What a helical minibinder needs to hold an arrestin-like domain

The surface in question is a patch of strands bordered by loops, where greasy and aromatic side chains sit beside acidic ones and a proline-rich loop runs along one side. It belongs to an arrestin-like N-terminal domain-containing protein from Anaerolineae. The binder is a small three-helix protein. Every structure and every effect on binding described here comes from a prediction model, not from a laboratory test, and whether any of these designs really binds is unknown.

Target sequence: MSGTHYFEVTTPVSPPLKGGITAEILEEGKPTNYIIRSDKDWSVKVDWFLEGALTDCICGNWCLHLYMESIGPGPEFVLPYGEVRVPLEPCGDGRYSYEIKVRPGTVRPEHCSVPYKLVVALTYRTPVCDKPGPMAGFCELPIIQFYESDKQGT
Starting binder sequence: RSIFQRALEEFFEESKGIEDIEEAEALLREIVLRFLREAGIGPLAAEALAEHFAENAEEFMEERRRRQ

The predicted pose of the binder on its target:
Amino acid sequence: MSGTHYFEVTTPVSPPLKGGITAEILEEGKPTNYIIRSDKDWSVKVDWFLEGALTDCICGNWCLHLYMESIGPGPEFVLPYGEVRVPLEPCGDGRYSYEIKVRPGTVRPEHCSVPYKLVVALTYRTPVCDKPGPMAGFCELPIIQFYESDKQGT
Amino acid sequence: RSIFQRALEEFFEESKGIEDIEEAEALLREIVLRFLREAGIGPLAAEALAEHFAENAEEFMEERRRRQ
């Protein structure tokens, strides 16, 4: 659902490492029309990659955060609760995936009519000291709104 | 070029003559934040990403010197 956001890491040797990140909003495992039921599970499936000659030499962890920022009066969220860490796999294919699941009720009924801007942020942290490294990416998702359905009345 | 590569290119030019790491961190944070805000990224996400890069400012200062 998002376009691919490309990022680059400048290294002392050429060519630089390159990566890209995309994300898709899912309702009960299926694509959505960006008007999401707040009283059911929904998720953001994130796919990203890293490529370049030095990819096999890089260890550490990817960290993911979903920023949901209301447009207008309303709350802001950093999701998921807890930390998402995905180990880099030097001997892997350089492709990664993670599904950020959002619990029902995270967006309360009084906030269902407010539109939200969503950004998935991907950062890299070093293996031993867990320090920010020189790689980060993000992707914007479509603006979304939430609704609460009344299963007894619908 | 990616938005972060453009921000880093500006940082390499604007940080000439800066040797204080804290000053470099503040400059990099400001540059990255501006690029993200101009791209329409909300303040919460933009601040988090800018801080991530700012904490690497010393490494980017070293890269600047290698390129000279």

In the starting model, helix 3 of the binder lies across the patch. Its Leu44 and Ala45 meet target Tyr67 and Glu69, Leu49 meets target Ala121 and Phe138, and His52 and Asn56 reach the target's 132-135 loop. Binder Ile3, Phe4, Leu36 and Ile41 gather around target Phe138. Each step below tests one or more substitutions on the parent sequence, the best design so far. A set that ranks better becomes the new parent; otherwise the parent stays as it is.

Step 1 combines I3F in helix 1 with E55I in helix 3, and the pair ranks worse than the parent sequence. Ile3 rests on target Phe138 and Glu55 on target Pro132, and both replacements keep those partners. A hydrogen bond from binder Gln5 to target Thr10 disappears. The contacts do not clearly explain the drop.

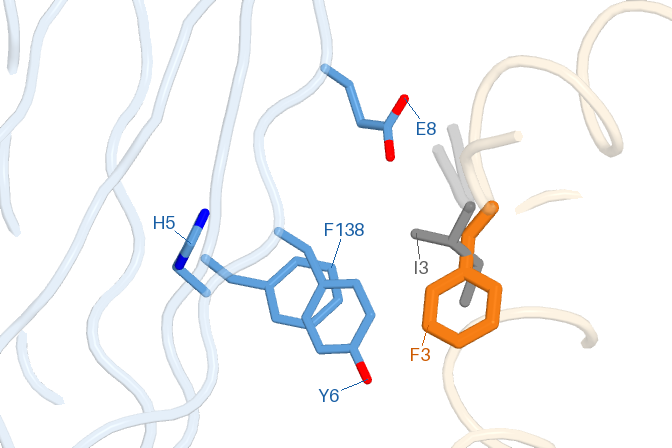
Close-up of I3F, with the old side chain in gray, the new one in orange and target residues His5, Tyr6, Glu8 and Phe138 in blue. Each close-up shows one of several predicted models, with close polar atoms joined by dashes; the text goes by what most predictions agree on, which may be fewer bonds.

Step 2 joins I21V in helix 2, I41L in the loop before helix 3, and P43R at the start of helix 3. The result is level with the parent sequence. Residue 21 has no steady target contact in either form. Leu41 keeps target Val119 and Phe138 but loses Glu140, while the backbone of Arg43 gains a hydrogen bond to target Glu76. Leu44 gives up its backbone hydrogen bond to target Glu69. Leucine and isoleucine are similar in size and greasiness, which may be why the swap at 41 is tolerated.

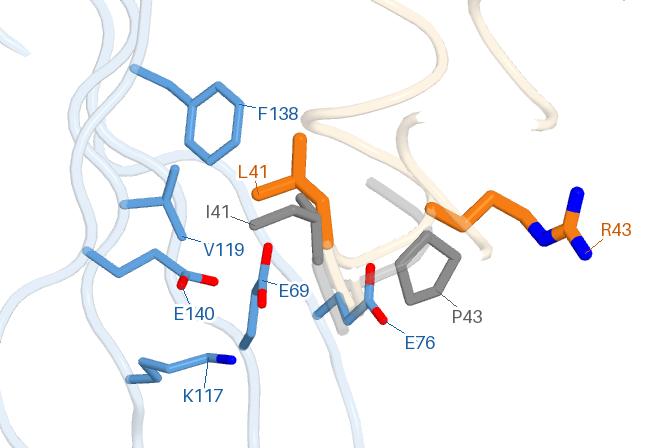
Close-up of I41L and P43R, with target residues Glu69, Glu76, Lys117, Val119, Phe138 and Glu140.

Step 3 pairs A45I with F53S, both in helix 3. Together they underperform the parent sequence in silico by a wide margin, and the model no longer places the binder with confidence, so there are no new contacts to read. In the parent, Ala45 sits against target Tyr67 and Val119, and Phe53 covers target Ala136. Serine is small and polar, so it probably gives up the greasy cover that Phe53 provides.

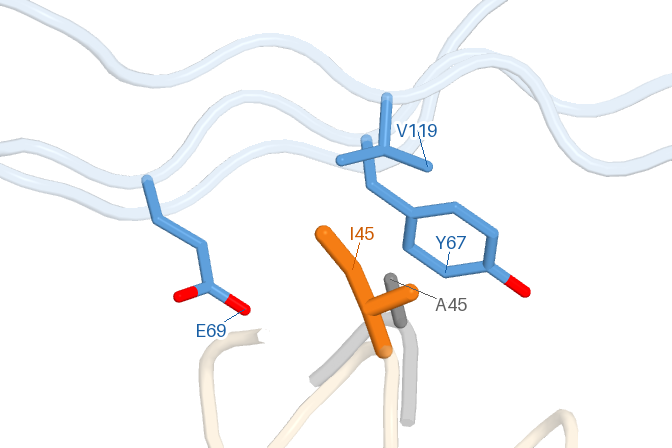
Close-up of A45I, with target residues Tyr67, Glu69 and Val119.

Step 4 brings together I41A in the loop and N56Y in helix 3, and is predicted to weaken binding greatly. Ala41 keeps only target Phe138, losing Val119 and Glu140. Tyr56 touches Pro132 and Gly133 but lacks the hydrogen bonds that the Asn56 side chain makes to their backbone. The whole binder shifts, and Phe4 and Leu36 leave target Phe138. Alanine's small side chain probably leaves this greasy spot underfilled.

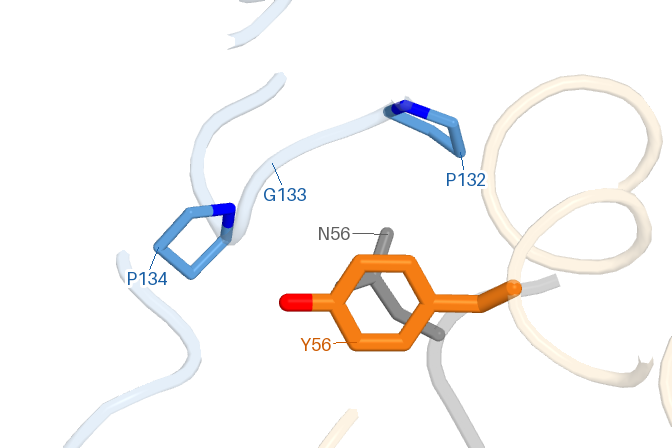
Close-up of N56Y, with target residues Pro132, Gly133 and Pro134.

Step 5 tests L49F and F60L, both in helix 3. This pair ranks far worse than the parent sequence, again without a trustworthy placement. Leu49 normally nestles against target Ala121 and Phe138, while Phe60 lies on target Pro134. One plausible reason is that a bulky aromatic ring fits poorly where Leu49 sits, though F60L may share the blame.

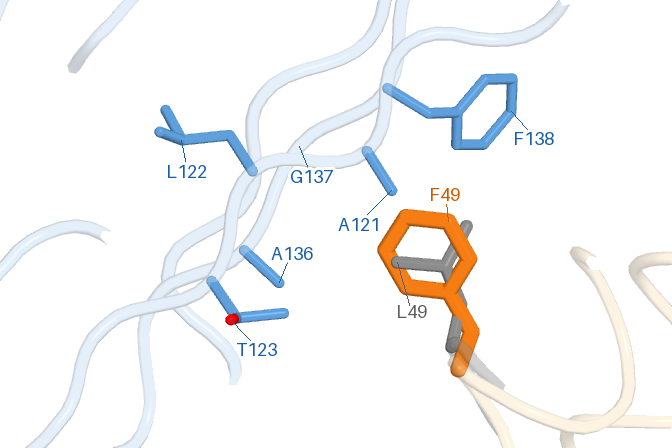
Close-up of L49F, with target residues Ala121, Leu122, Thr123, Ala136, Gly137 and Phe138.

Step 6 makes two milder changes in helix 3, F53Y and E63D, and ranks about the same as the parent sequence. Tyr53 still covers target Ala136. Asp63 loses the contact with target Thr10 and only grazes Thr11 and Pro12, while binder Arg66 now meets Pro12. Both substitutions keep the basic character of the side chain, aromatic in one case and acidic in the other, which may explain the small effect.

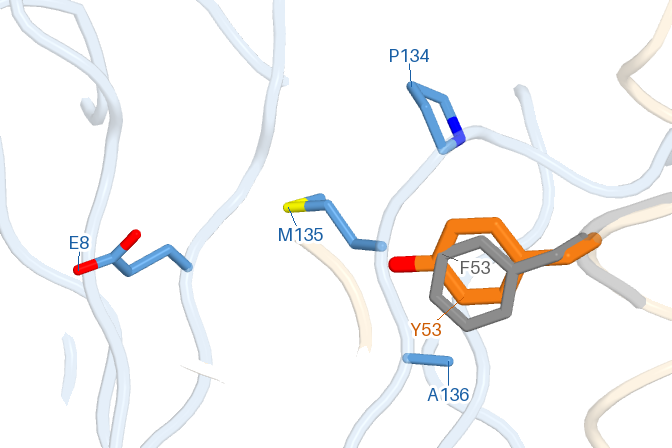
Close-up of F53Y, with target residues Glu8, Pro134, Met135 and Ala136.

Step 7 returns to I41A and N56Y and adds E13K in helix 1. The trio ranks worse than the parent sequence, though by less than the pair did in step 4. The binder shifts again: Ala41 keeps only target Phe138, Tyr56 rests on Gly133 and Pro134 without the asparagine's hydrogen bonds, and Ile3 and Phe4 move towards target Tyr6 and Glu8. Residue 13 has no steady target contact before or after, so the contacts do not show why the loss is smaller.

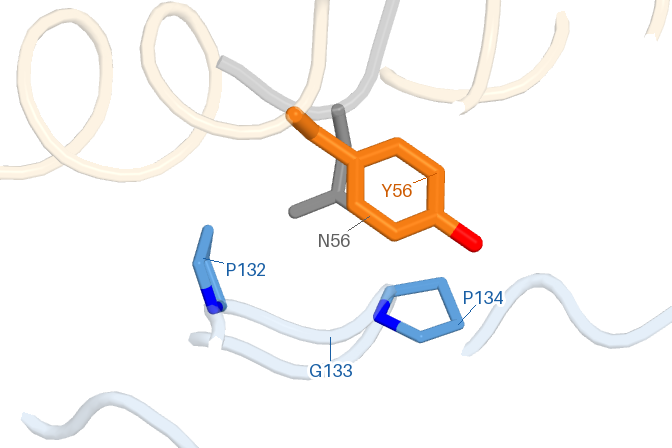
Close-up of N56Y in the set with E13K and I41A, with target residues Pro132, Gly133 and Pro134.

Step 8 combines F4L in helix 1 with A45H and N56S in helix 3. In silico the set falls far behind the parent sequence, and no dependable placement emerges. The parent's Phe4 spans target Ala136, Gly137 and Phe138, and its Asn56 grips the backbone of Pro132 and Gly133. Histidine is larger and more polar than alanine, so it may suit the spot beside target Tyr67 and Val119 poorly. Nothing here separates the three.

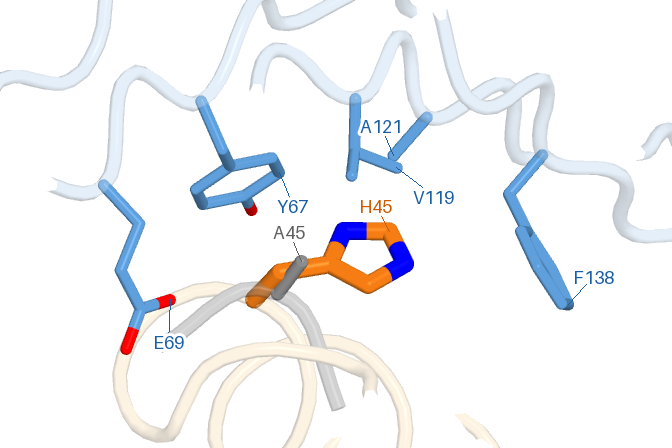
Close-up of A45H, with target residues Tyr67, Glu69, Val119, Ala121 and Phe138.

Step 9 places L49Y and F53H together in helix 3, and the prediction is much weaker binding, with no reliable arrangement. The leucine's contacts with target Ala121 and Phe138 and the phenylalanine's with Ala136 can no longer be counted on. Both newcomers are more polar than the residues they replace, a likely handicap against greasy neighbors.

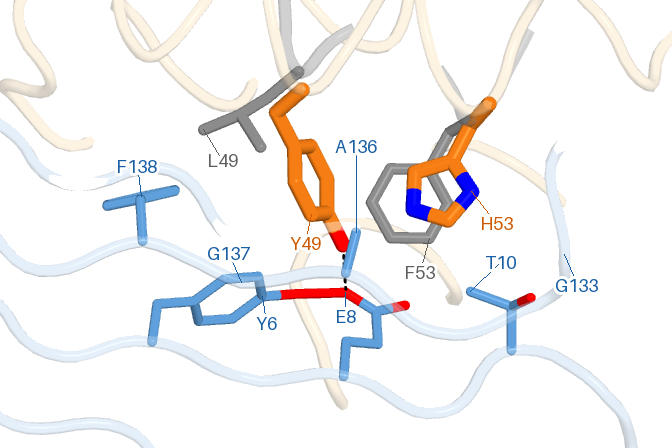
Close-up of L49Y and F53H, with target residues Tyr6, Glu8, Thr10, Gly133, Ala136, Gly137 and Phe138.

Step 10 gathers L36V in helix 2 with L44I and H52F in helix 3. It ranks far below the parent sequence, and the modelled placement is not reliable. The parent's His52 lies against target Thr123 and Pro132, and its side chain hydrogen-bonds to the backbone of Gly133 and Met135. Phenylalanine is aromatic too but cannot form such bonds, which may contribute to the loss.

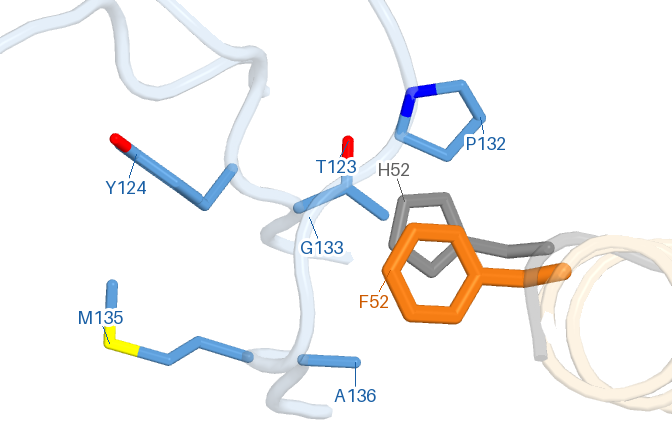
Close-up of H52F, with target residues Thr123, Tyr124, Pro132, Gly133, Met135 and Ala136.

Step 11 tries F4L again, now with H52K. The pair underperforms badly in silico, once more without a confident placement. Lysine can hydrogen-bond, but it is flexible and charged and has no ring to lay against target Thr123 and Pro132. That may be why it does not stand in for histidine, although F4L is also present.

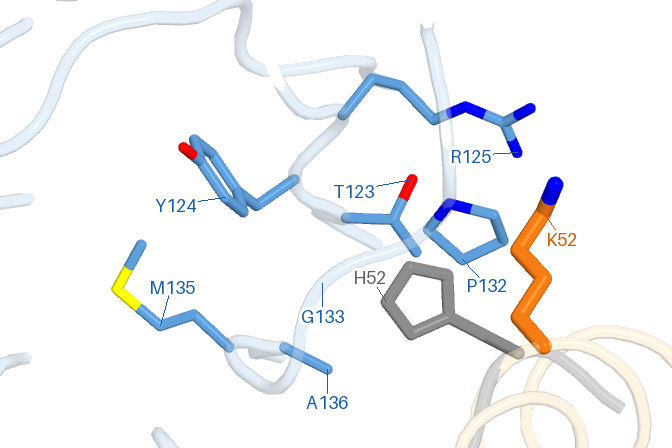
Close-up of H52K, with target residues Thr123, Tyr124, Arg125, Pro132, Gly133, Met135 and Ala136.

Step 12 couples F4L with L44Q, and predicted binding weakens greatly. This time the contacts can be read. Leu4 keeps target Phe138 but loses Ala136 and Gly137. Gln44 keeps target Tyr67 and its backbone hydrogen bond to Glu69, but no longer packs against Glu69 or Val78. A polar glutamine is probably a poor replacement for leucine on this partly greasy surface.

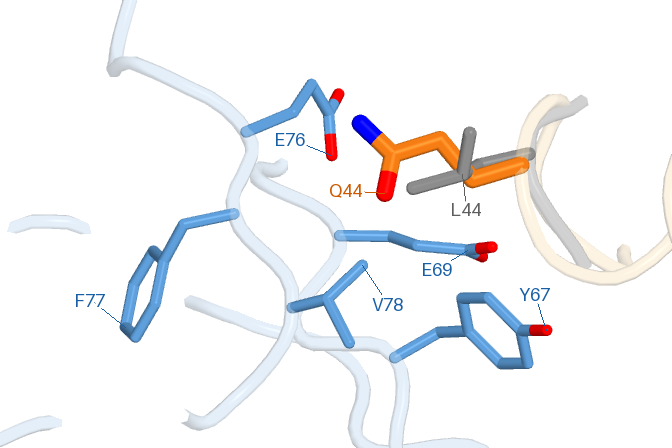
Close-up of L44Q, with target residues Tyr67, Glu69, Glu76, Phe77 and Val78.

Step 13 unites F4I in helix 1 with P43Y and E63L in helix 3, and ranks level with the parent sequence. Ile4 keeps only target Phe138, much as Leu4 does in step 12. The backbone of Tyr43 forms a hydrogen bond to target Glu69, and Leu63 spreads over Thr10, Thr11 and Pro12. The added greasy contact at 63 may offset the thinner packing at 4.

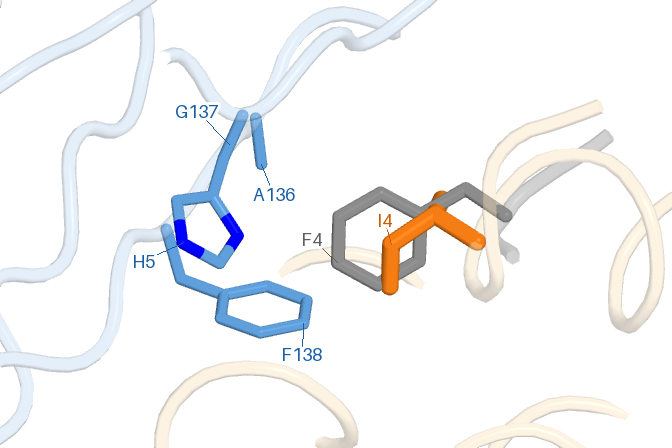
Close-up of F4I, with target residues His5, Ala136, Gly137 and Phe138.

Step 14 assembles G40Y in the loop with L44I and A45S in helix 3, and ranks far worse than the parent sequence. Yet much of the interface survives. Tyr40 keeps its backbone hydrogen bond to target Lys117, Ile44 loses only Val78, and Ser45 even adds a side-chain hydrogen bond to Glu69. Elsewhere, Ile41 loses target Glu140 and His52 loses its bond to Met135. These changes do not account for so large a fall.

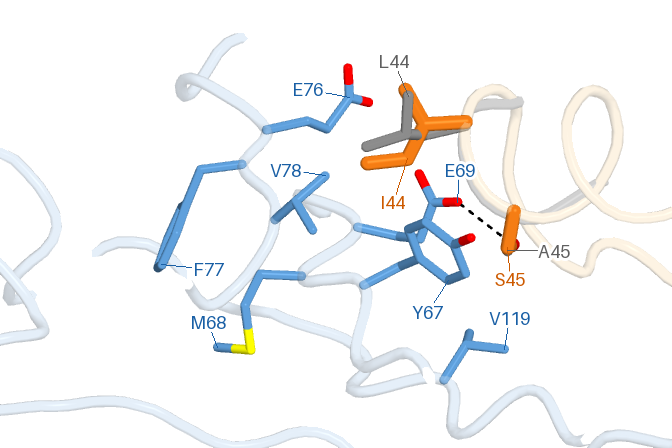
Close-up of L44I and A45S, with target residues Tyr67, Met68, Glu69, Glu76, Phe77, Val78 and Val119.

Step 15 merges G42I in the loop with L44F and F53Y in helix 3, and is predicted to weaken binding greatly. Several contacts nonetheless grow: Ile42 meets target Tyr67, Glu69, Lys117 and Val119, and the Tyr53 side chain bonds to the backbone of Pro134. Phe44 reaches Glu76 but loses its packing and backbone hydrogen bond at Glu69. Extra bulk at 42 and 44 may crowd this part of the interface.

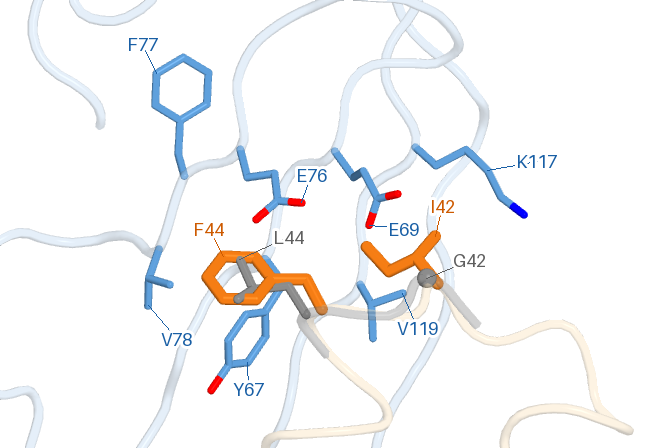
Close-up of L44F and G42I, with target residues Tyr67, Glu69, Glu76, Phe77, Val78, Lys117 and Val119.

Step 16 introduces A45P and F53L, both in helix 3. The pair outperforms the parent sequence in silico, so both are carried forward. Pro45 packs against target Tyr67, Glu69 and Val119, although the backbone hydrogen bond to Glu69 is lost. Leu53 covers Pro134 as well as Ala136. His52 now bonds to the backbone of Tyr124 instead of Met135. Both new residues are nonpolar, which fits their greasy neighbors, but their shares of the gain cannot be separated.

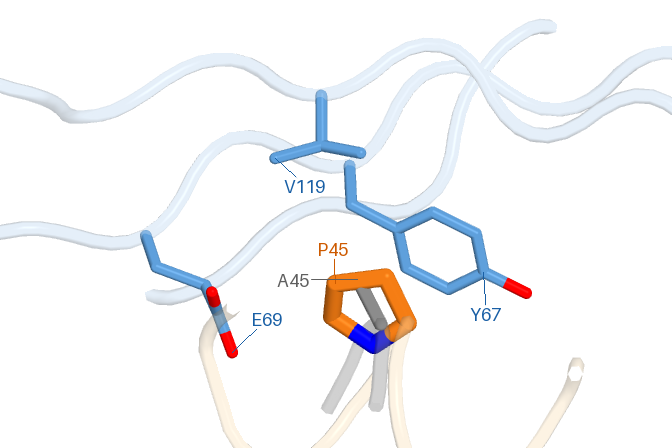
Close-up of A45P, with target residues Tyr67, Glu69 and Val119.

Step 17 starts from this new parent and adds Q5A in helix 1, I41L in the loop and E59F in helix 3. There is no clear change in rank. Ala5 loses a slight contact with target Thr10, Leu41 adds Val119 to Phe138 and Glu140, and Phe59 settles on Val9 and Pro134. Glu63 lets go of Pro12. Leucine again seems close enough to isoleucine to serve at 41. None of the three is kept.

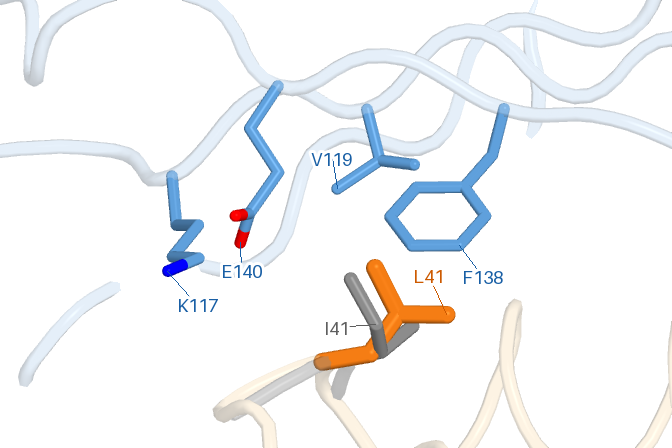
Close-up of I41L, with target residues Lys117, Val119, Phe138 and Glu140.

Step 18 applies A48H, E59F and R64H, all in helix 3, to the same parent. The trio ranks better, and all three are carried forward. Ala48 barely reaches target Tyr67, whereas His48 packs against both Tyr67 and Thr123, probably because its ring is larger. Phe59 rests on Pro134, and residue 64 has no steady contact in either form. Leu8 and Phe60 lose target Thr10. The trio was not split, so the gain belongs to the set.

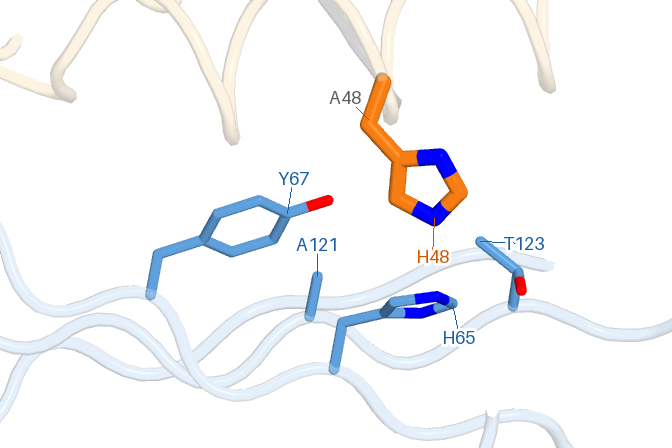
Close-up of A48H, with target residues His65, Tyr67, Ala121 and Thr123.

The best design overall is the one from step 18. It differs from the start by A45P, A48H, F53L, E59F and R64H, and is predicted to bind more strongly than the starting sequence.

Final binder sequence: RSIFQRALEEFFEESKGIEDIEEAEALLREIVLRFLREAGIGPLPAEHLAEHLAENAEFFMEEHRRRQ

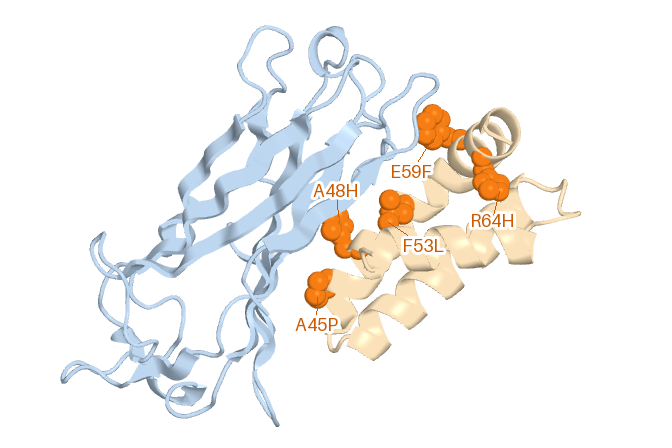
The whole final complex, target in pale blue and binder in pale orange, with the side chains that differ from the start shown as orange spheres.

What does this target want from a binder? The predictions favor a helix 3 that lays compact, mostly greasy side chains along the strands and keeps a few polar ones for the loop. At 49, leucine against target Ala121 and Phe138 looks worth keeping, since both sets with an aromatic there fall far behind. At 44, leucine is also the safer choice: every set with isoleucine, glutamine or phenylalanine does much worse, though always with other changes present. At 45, beside target Tyr67 and Val119, proline appears in the improved design, while sets with isoleucine, histidine or serine lose heavily.

At 53, over target Ala136, leucine appears in a winning pair and tyrosine is tolerated in one set, while serine and histidine appear only in heavy losses. Histidine at 52 and asparagine at 56 hold the backbone of the 132-135 loop through their side chains, and no set that replaces either one matches its parent. Around target Phe138, position 41 accepts leucine or isoleucine, while alanine appears only in losing sets. Position 4 is less certain, since isoleucine holds level in one set but leucine appears only in losing ones.

Rings at 48 and 59, reaching target Tyr67 and Pro134, are promising as part of a set, but E59F also appears in a set that brings no gain. The outer position 63 seems forgiving. The main things to avoid are polar replacements at the greasy core positions, added bulk at 42 and 44, and the assumption that more contacts mean better predicted binding: step 15 gains several and still falls far behind.